A phenylalanine sits in a loop of our target, just after an aspartate, a glycine and a serine: a large aromatic ring in small, polar company. The target is a phage tail terminator family protein from Weissella cibaria, and the binder is a nanobody.

Target: MDIASVVATTLKRLFPGVPVNRETQADGSFTMPSFFVSELETQATSKPNEEQMRRYNFNVVYLLDPNGPQAEQNALAKDVILSQMDYLTDESGKELYKTKGLTTDINDGDLSISFYVQVRMQKESGAPFDEGQMTHKEGLKDG

Starting nanobody: QVQLQESGGGLVQPGGSLRLSCAASGTIDNSLLMGWYRQAPGKERELVASILNTGGTSYAESVEGRFTISRDNVKNTLYLQMNSLKPEDTAMYYCRDHFRGSWGQGTQVTVSS

Backbone model:
């Protein structure tokens, strides 16, 4: 359940060559432009039928290249996010997570992106032995 | 929410140095990305330098080699050491927490030729 990794993978796909950083970035300088992903609080709600709904909240900052035109960079990145980030995809491209509440804001040089992802989790069901001893339909002794 | 207060600006001759400070009202330990911006009269506010909570930095080309951003997470303070100042560095300087901060009042740096 590392949804932040899926966020990072999706951003790298949408913005080739732009680094995506998480809170565990290594020492040294970092380049611009870059994305910075912050995972906020995760909420969980129990549901009937042994389901759990989890809500993963994210805030992402696009830090533009200060040596280029600022408004153009943010506007282009905003357009890509709004038009192409309805879904997050994992590294395999097979798992899809719908982004919800996708909101962008440009505030004097920064592009901020907020959204959440809801994931239905099935609690581990009881061992098959609730019905496993129904396989007490045992074979005949000695054949 | 974190409130930020800039200080340390002033009038300085070309080639001089200043150190700007940005005091935070709360902890900045978990402030992933902080930075300094500047705004000269008649111009847009521009990013000057950024620093990660782990110490990684990045600079605008116009100030690289002359300015050094740093942070003290114990004192909850962000700094900008400005050396070899030029008239082009004249601006109002603002600090920012990119995820949590609003803009403060700024501190004026004036480099007179």

Every structure and binding outcome here is computed rather than measured. Numbering runs sequentially along each chain, without an antibody scheme. Each variant is built on the baseline, the best design so far.

## Variant 1: S58→V

Problem: The starting nanobody has no reliable pose, so S58 in CDR2 has no assignable contacts. Does S58→V send predicted binding up, down or flat?

Solution: Down. The pose remains uncertain, so contacts cannot tell us why. We keep serine.

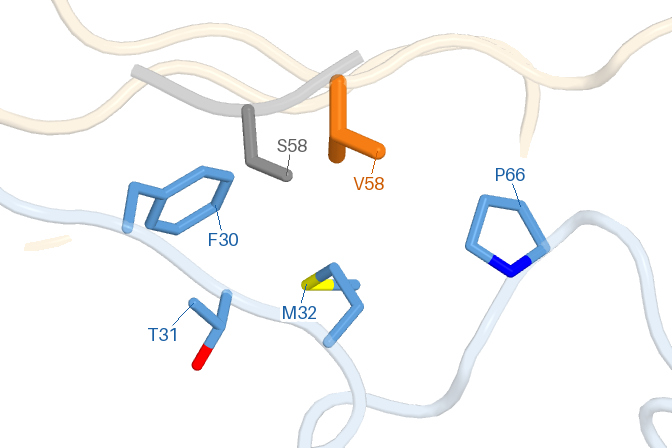
S58→V, with the old side chain gray, the new one orange, and target F30, T31, M32 and P66 blue. Throughout, dashed lines are the polar contacts of just the one model drawn; a bond that most other predictions lack is treated as absent in the text.

## Variant 2: T54→Q/S58→D/R96→W

Problem: T54 and S58 lie in CDR2 and R96 in CDR3, all without known partners. What's the likely effect of T54→Q/S58→D/R96→W?

Solution: A predicted loss in binding. No convincing pose emerges, and we cannot single out one mutation.

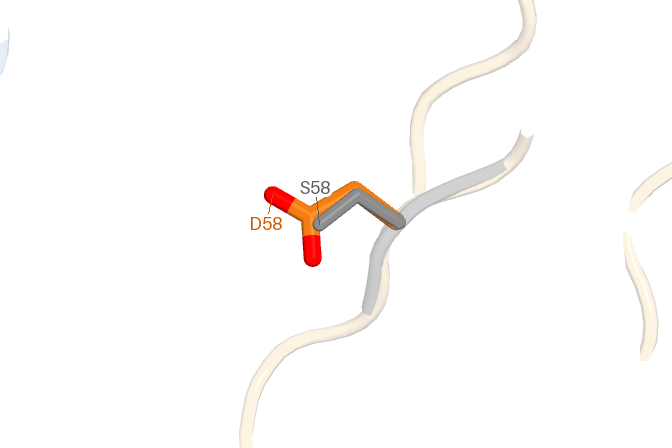
S58→D, with the old binder laid onto the new pose and no target residue near enough to draw.

## Variant 3: R96→P

Problem: R96 still has no contacts we can trust. Should R96→P be considered a downgrade from the baseline?

Solution: Yes, a predicted downgrade. Proline removes a charge and constrains the backbone, but without a dependable pose either explanation is a guess.

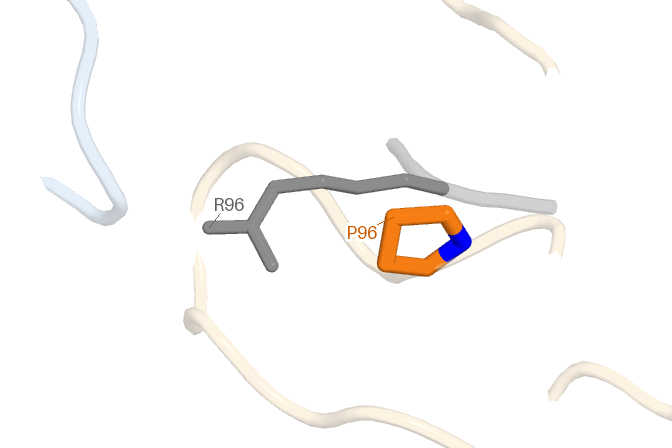
R96→P, with the old binder laid onto the new pose and no target residue within drawing range.

## Variant 4: L32→F

Problem: L32 is in CDR1, its partners likewise unresolved. Is binding impaired by L32→F?

Solution: Not at all; it's predicted to be enhanced. A credible pose appears, with the new ring against target R22, E23, F36 and V37. A broader, flatter side chain probably covers this patch better, meeting both the aromatic ring and the carbon stems of the charged residues. This becomes the baseline.

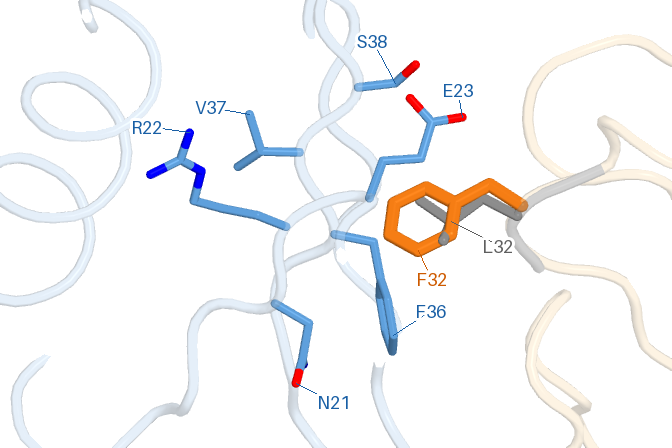
L32→F among target R22, E23, F36 and V37.

## Variant 5: L33→D

Problem: Next door in CDR1, L33 rests against target F36 and L63. Up, down or flat: how does L33→D affect binding?

Solution: Far down, in the prediction, and the pose is no longer reliable. Placing a carboxylate against two hydrophobic residues presumably costs too much in lost hydration.

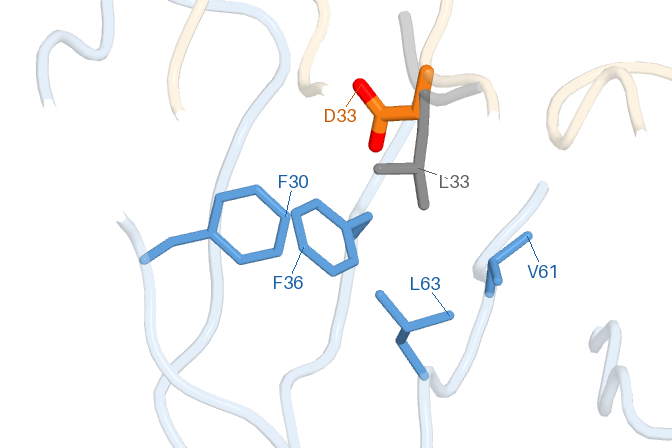
L33→D laid onto the earlier pose, near target F30, F36, V61 and L63.

## Variant 6: G56→Y

Problem: G56 in CDR2 only grazes target G28 and F30. What should we expect from G56→Y?

Solution: No real change in predicted binding. Tyrosine lies along target D27 through F30, but hydrogen bonds disappear from binder T57 and S58 to the target F30 backbone, and from binder Y37 to target D110. Gains and losses may cancel. Glycine stays.

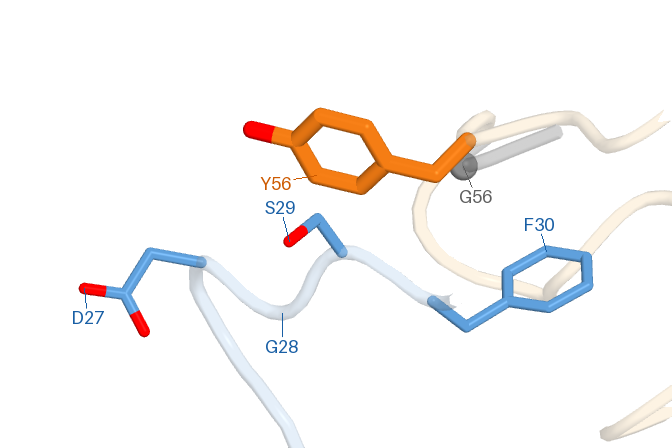
G56→Y beside target D27, G28, S29 and F30.

## Variant 7: F32→Y

Problem: Binder F32 contacts target R22, E23, F36 and V37. Does F32→Y count as a downgrade?

Solution: Yes, a computed downgrade. Of those partners, tyrosine keeps only E23 and F36. Binder R45, F99 and W103 also lose interactions with target D108, V60 and N107, respectively. The hydroxyl may fit poorly and shift the whole nanobody.

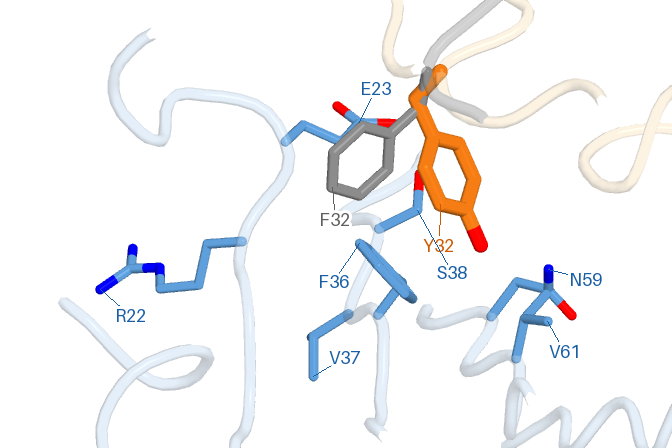
F32→Y near target R22, E23, F36 and V37.

## Variant 8: H98→Y

Problem: H98 in CDR3 touches target V61 and hydrogen-bonds to target D110. Does H98→Y impair binding?

Solution: No, predicted binding is greatly enhanced. Tyrosine settles against target V61, L63 and D110. The histidine's hydrogen bond goes, as do those from binder Y37 to target D110 and binder W103 to target N107. Better coverage of the hydrophobic strand apparently outweighs them. We carry Y98 forward.

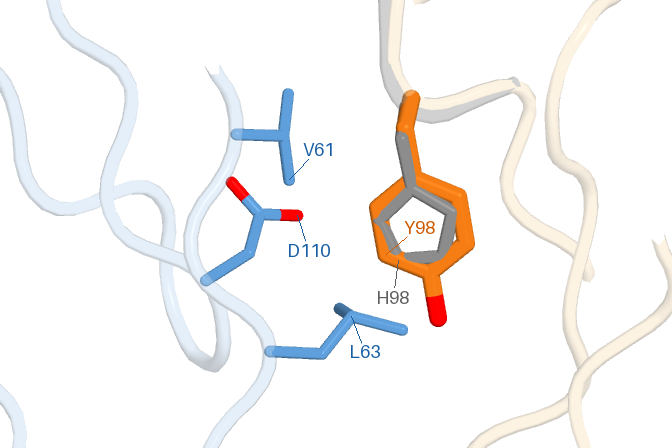
H98→Y with target V61, L63 and D110.

## Variant 9: R96→T

Problem: Binder R96 forms a salt bridge with target D110. Is binding up, down or flat with R96→T?

Solution: Down, as modelled. Threonine has no lasting target contact, and packing by binder L33 and L47 rearranges. A short, neutral side chain probably cannot replace arginine's reach and charge, which also fits the earlier proline result.

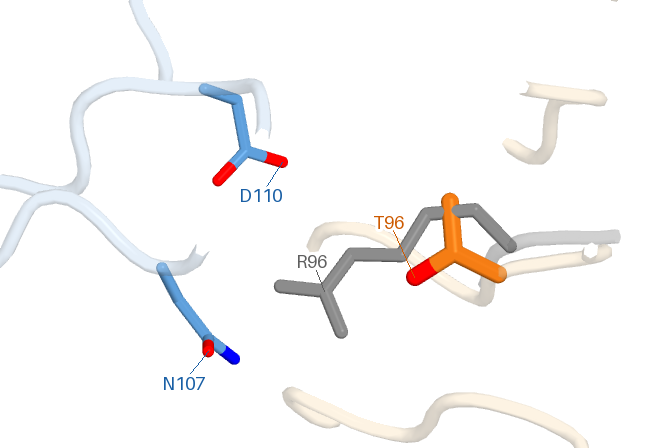
R96→T with target N107 and D110.

## Variant 10: S58→A

Problem: Binder S58 sits against target F30 and M32, hydrogen-bonding to the F30 backbone. What's the likely effect of S58→A?

Solution: Predicted binding hardly changes. Alanine keeps both packing partners without the hydrogen bond, suggesting that the bond is worth little overall. The baseline retains serine.

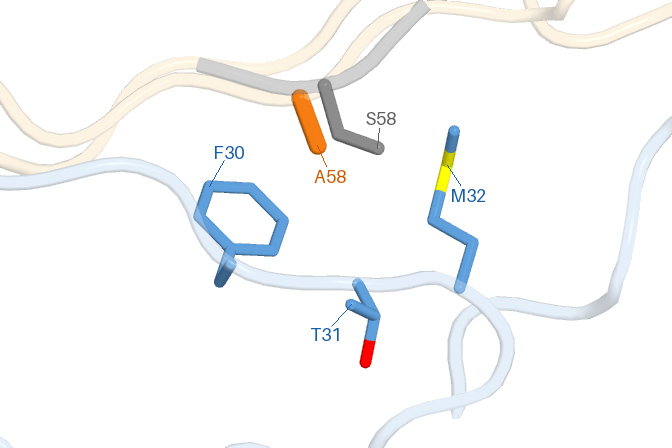
S58→A beside target F30, T31 and M32.

## Variant 11: F32→L/G56→A/S58→A

Problem: Binder F32 now meets target R22, E23 and F36; G56 brushes target G28, S29 and F30; S58 engages target F30 and M32. Is F32→L/G56→A/S58→A a downgrade?

Solution: Yes, it is predicted to be. Leucine keeps only target E23. A56 contacts target D27, G28 and S29, and A58 preserves the serine's packing. Losing the ring is the likeliest cause, given variant 4, though this combination does not isolate it.

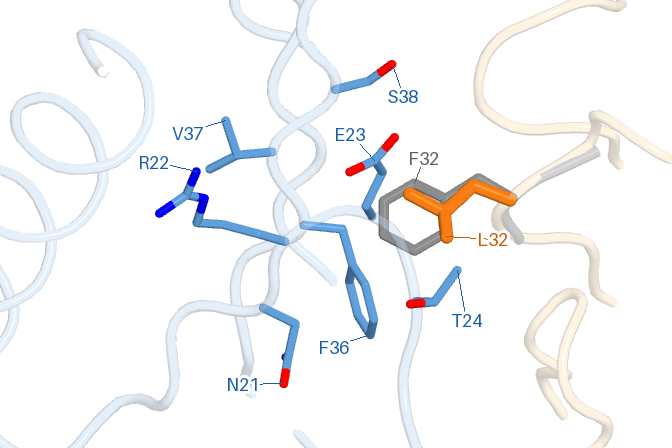
F32→L near target R22, E23, F36 and V37.

## Variant 12: L52→M/G56→A/S58→A

Problem: L52 in CDR2 leans on target A26, F30 and F36, while G56 and S58 meet the target loop as before. Is binding impaired by L52→M/G56→A/S58→A?

Solution: No, computed binding improves. M52 reaches target Q25, F30 and F36; A56 meets target S29 and F30; A58 keeps target F30 and M32. Binder F32 also picks up target V37 and S38, and binder L47 target L63. Flexible methionine and small methyl groups may let the surfaces settle together, but no single mutation can claim the credit. All three enter the baseline.

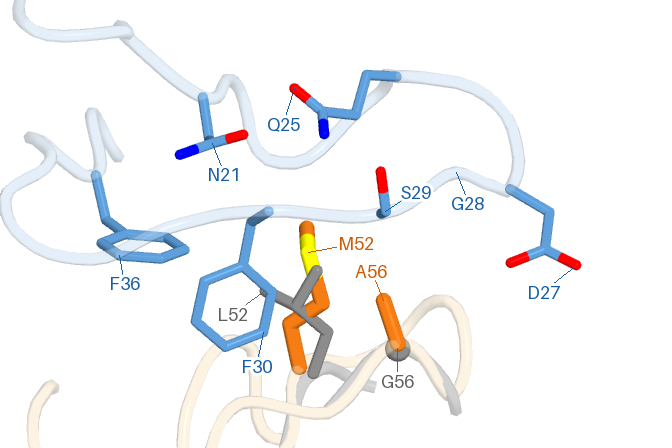
L52→M/G56→A with target Q25, S29, F30 and F36.

## Variant 13: D29→K/N30→D/T54→S

Problem: In CDR1, D29 has no persistent partner and N30 skims target E23; in CDR2, T54 contacts target D27. Up, down or flat for D29→K/N30→D/T54→S?

Solution: Flat, by prediction. Neither K29 nor D30 holds a target contact, S54 just grazes target D27, and binder N53 loses its hydrogen bond to the target E23 backbone. The mutated positions seem peripheral. The baseline stands.

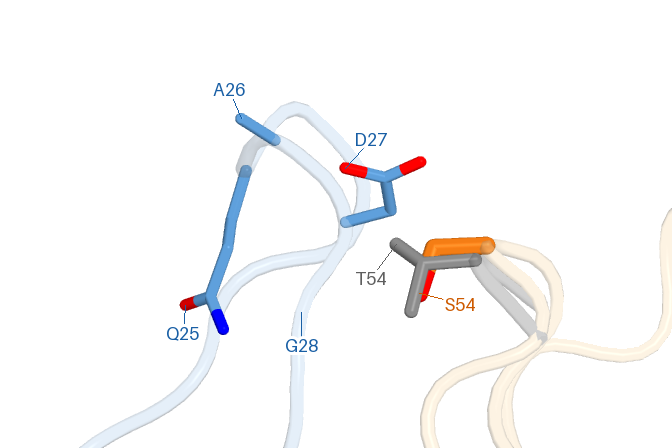
T54→S beside target Q25, A26, D27 and G28.

## Variant 14: I51→V

Problem: I51 in CDR2 makes glancing contact with target F30. What is I51→V likely to do?

Solution: Very little to predicted binding. Valine touches the same residue just as lightly, so the missing carbon probably contributes little. We keep isoleucine.

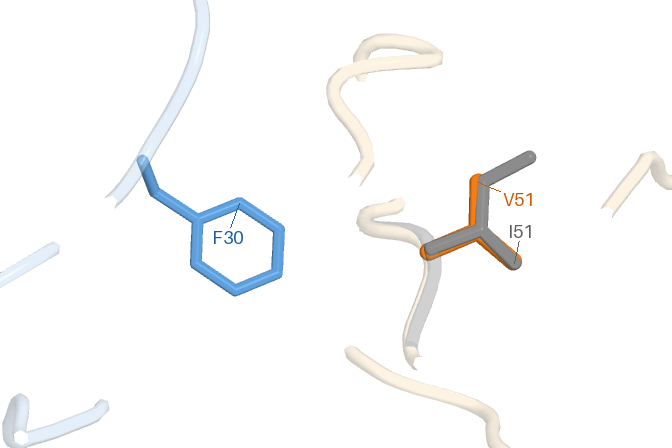
I51→V near target F30.

## Variant 15: L33→Y

Problem: Binder L33 currently lies against target F36. Should we consider L33→Y a downgrade?

Solution: Yes, a large predicted one, with no trustworthy pose left. Tyrosine may be too bulky here. Together with the aspartate result, this suggests a snug, nonpolar space suited to leucine.

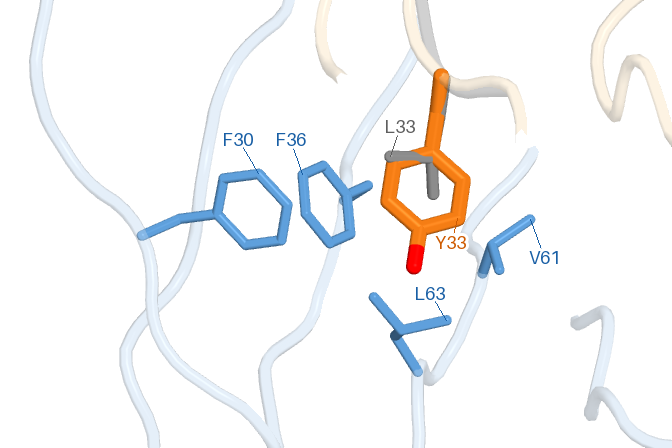
L33→Y laid onto the earlier pose, near target F30, F36, V61 and L63.

## Variant 16: F99→Y

Problem: F99 in CDR3 nestles among target F36, S38, N59, V60 and V61. Is binding impaired by F99→Y?

Solution: Yes, severely, in the prediction. Tyrosine makes no sustained target contact. Binder T57 gains backbone hydrogen bonds to target G28 and F30, while binder L47, N53 and A56 each lose an interaction. The pocket probably lacks room or a partner for the hydroxyl, forcing the nanobody to shift.

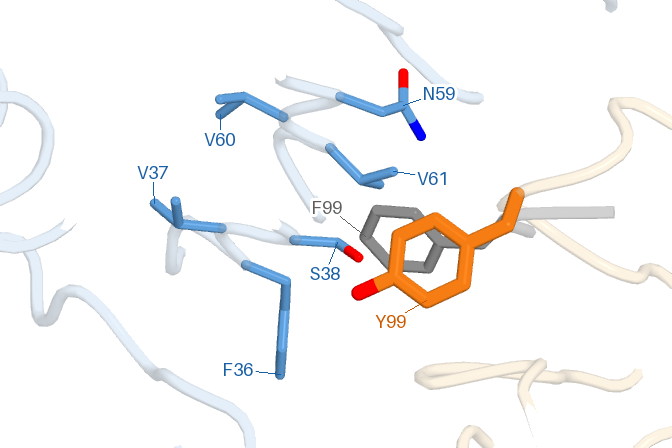
F99→Y with target F36, S38, N59, V60 and V61.

## What the target wants

The best design is variant 12, carrying L32→F/L52→M/G56→A/S58→A/H98→Y. It has a confidently modelled interface and is predicted to bind far better than the start.

Final nanobody: QVQLQESGGGLVQPGGSLRLSCAASGTIDNSFLMGWYRQAPGKERELVASIMNTGATAYAESVEGRFTISRDNVKNTLYLQMNSLKPEDTAMYYCRDYFRGSWGQGTQVTVSS

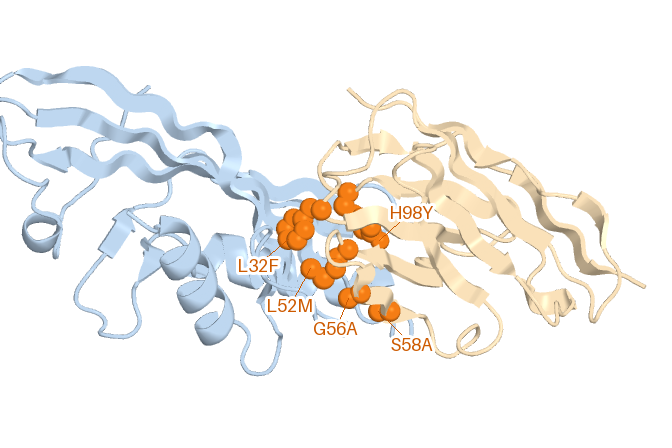
The final complex, with the target pale blue, the binder pale orange and the mutated side chains as orange spheres.

The predictions favor closely fitted hydrophobic coverage of the target strands bearing F36, V61 and L63. On the binder, that means phenylalanine at 32 and 99, leucine at 33 and tyrosine at 98, with arginine at 96 to pair with target D110.

Around the target's F30 loop, they favor binder M52, A56 and A58 as a set. Framework residues Y37, R45, L47 and W103 extend the modelled interface, though none is tested by mutation. Binder positions 29, 30, 51 and 54 tolerate the changes tried without benefit.

The predictions argue against adding a hydroxyl at binder 32 or 99, placing an acid or a large ring at 33, and giving up the arginine at 96. Tyrosine shows how local these preferences are: it is strongly favored at 98 and strongly disfavored one residue along.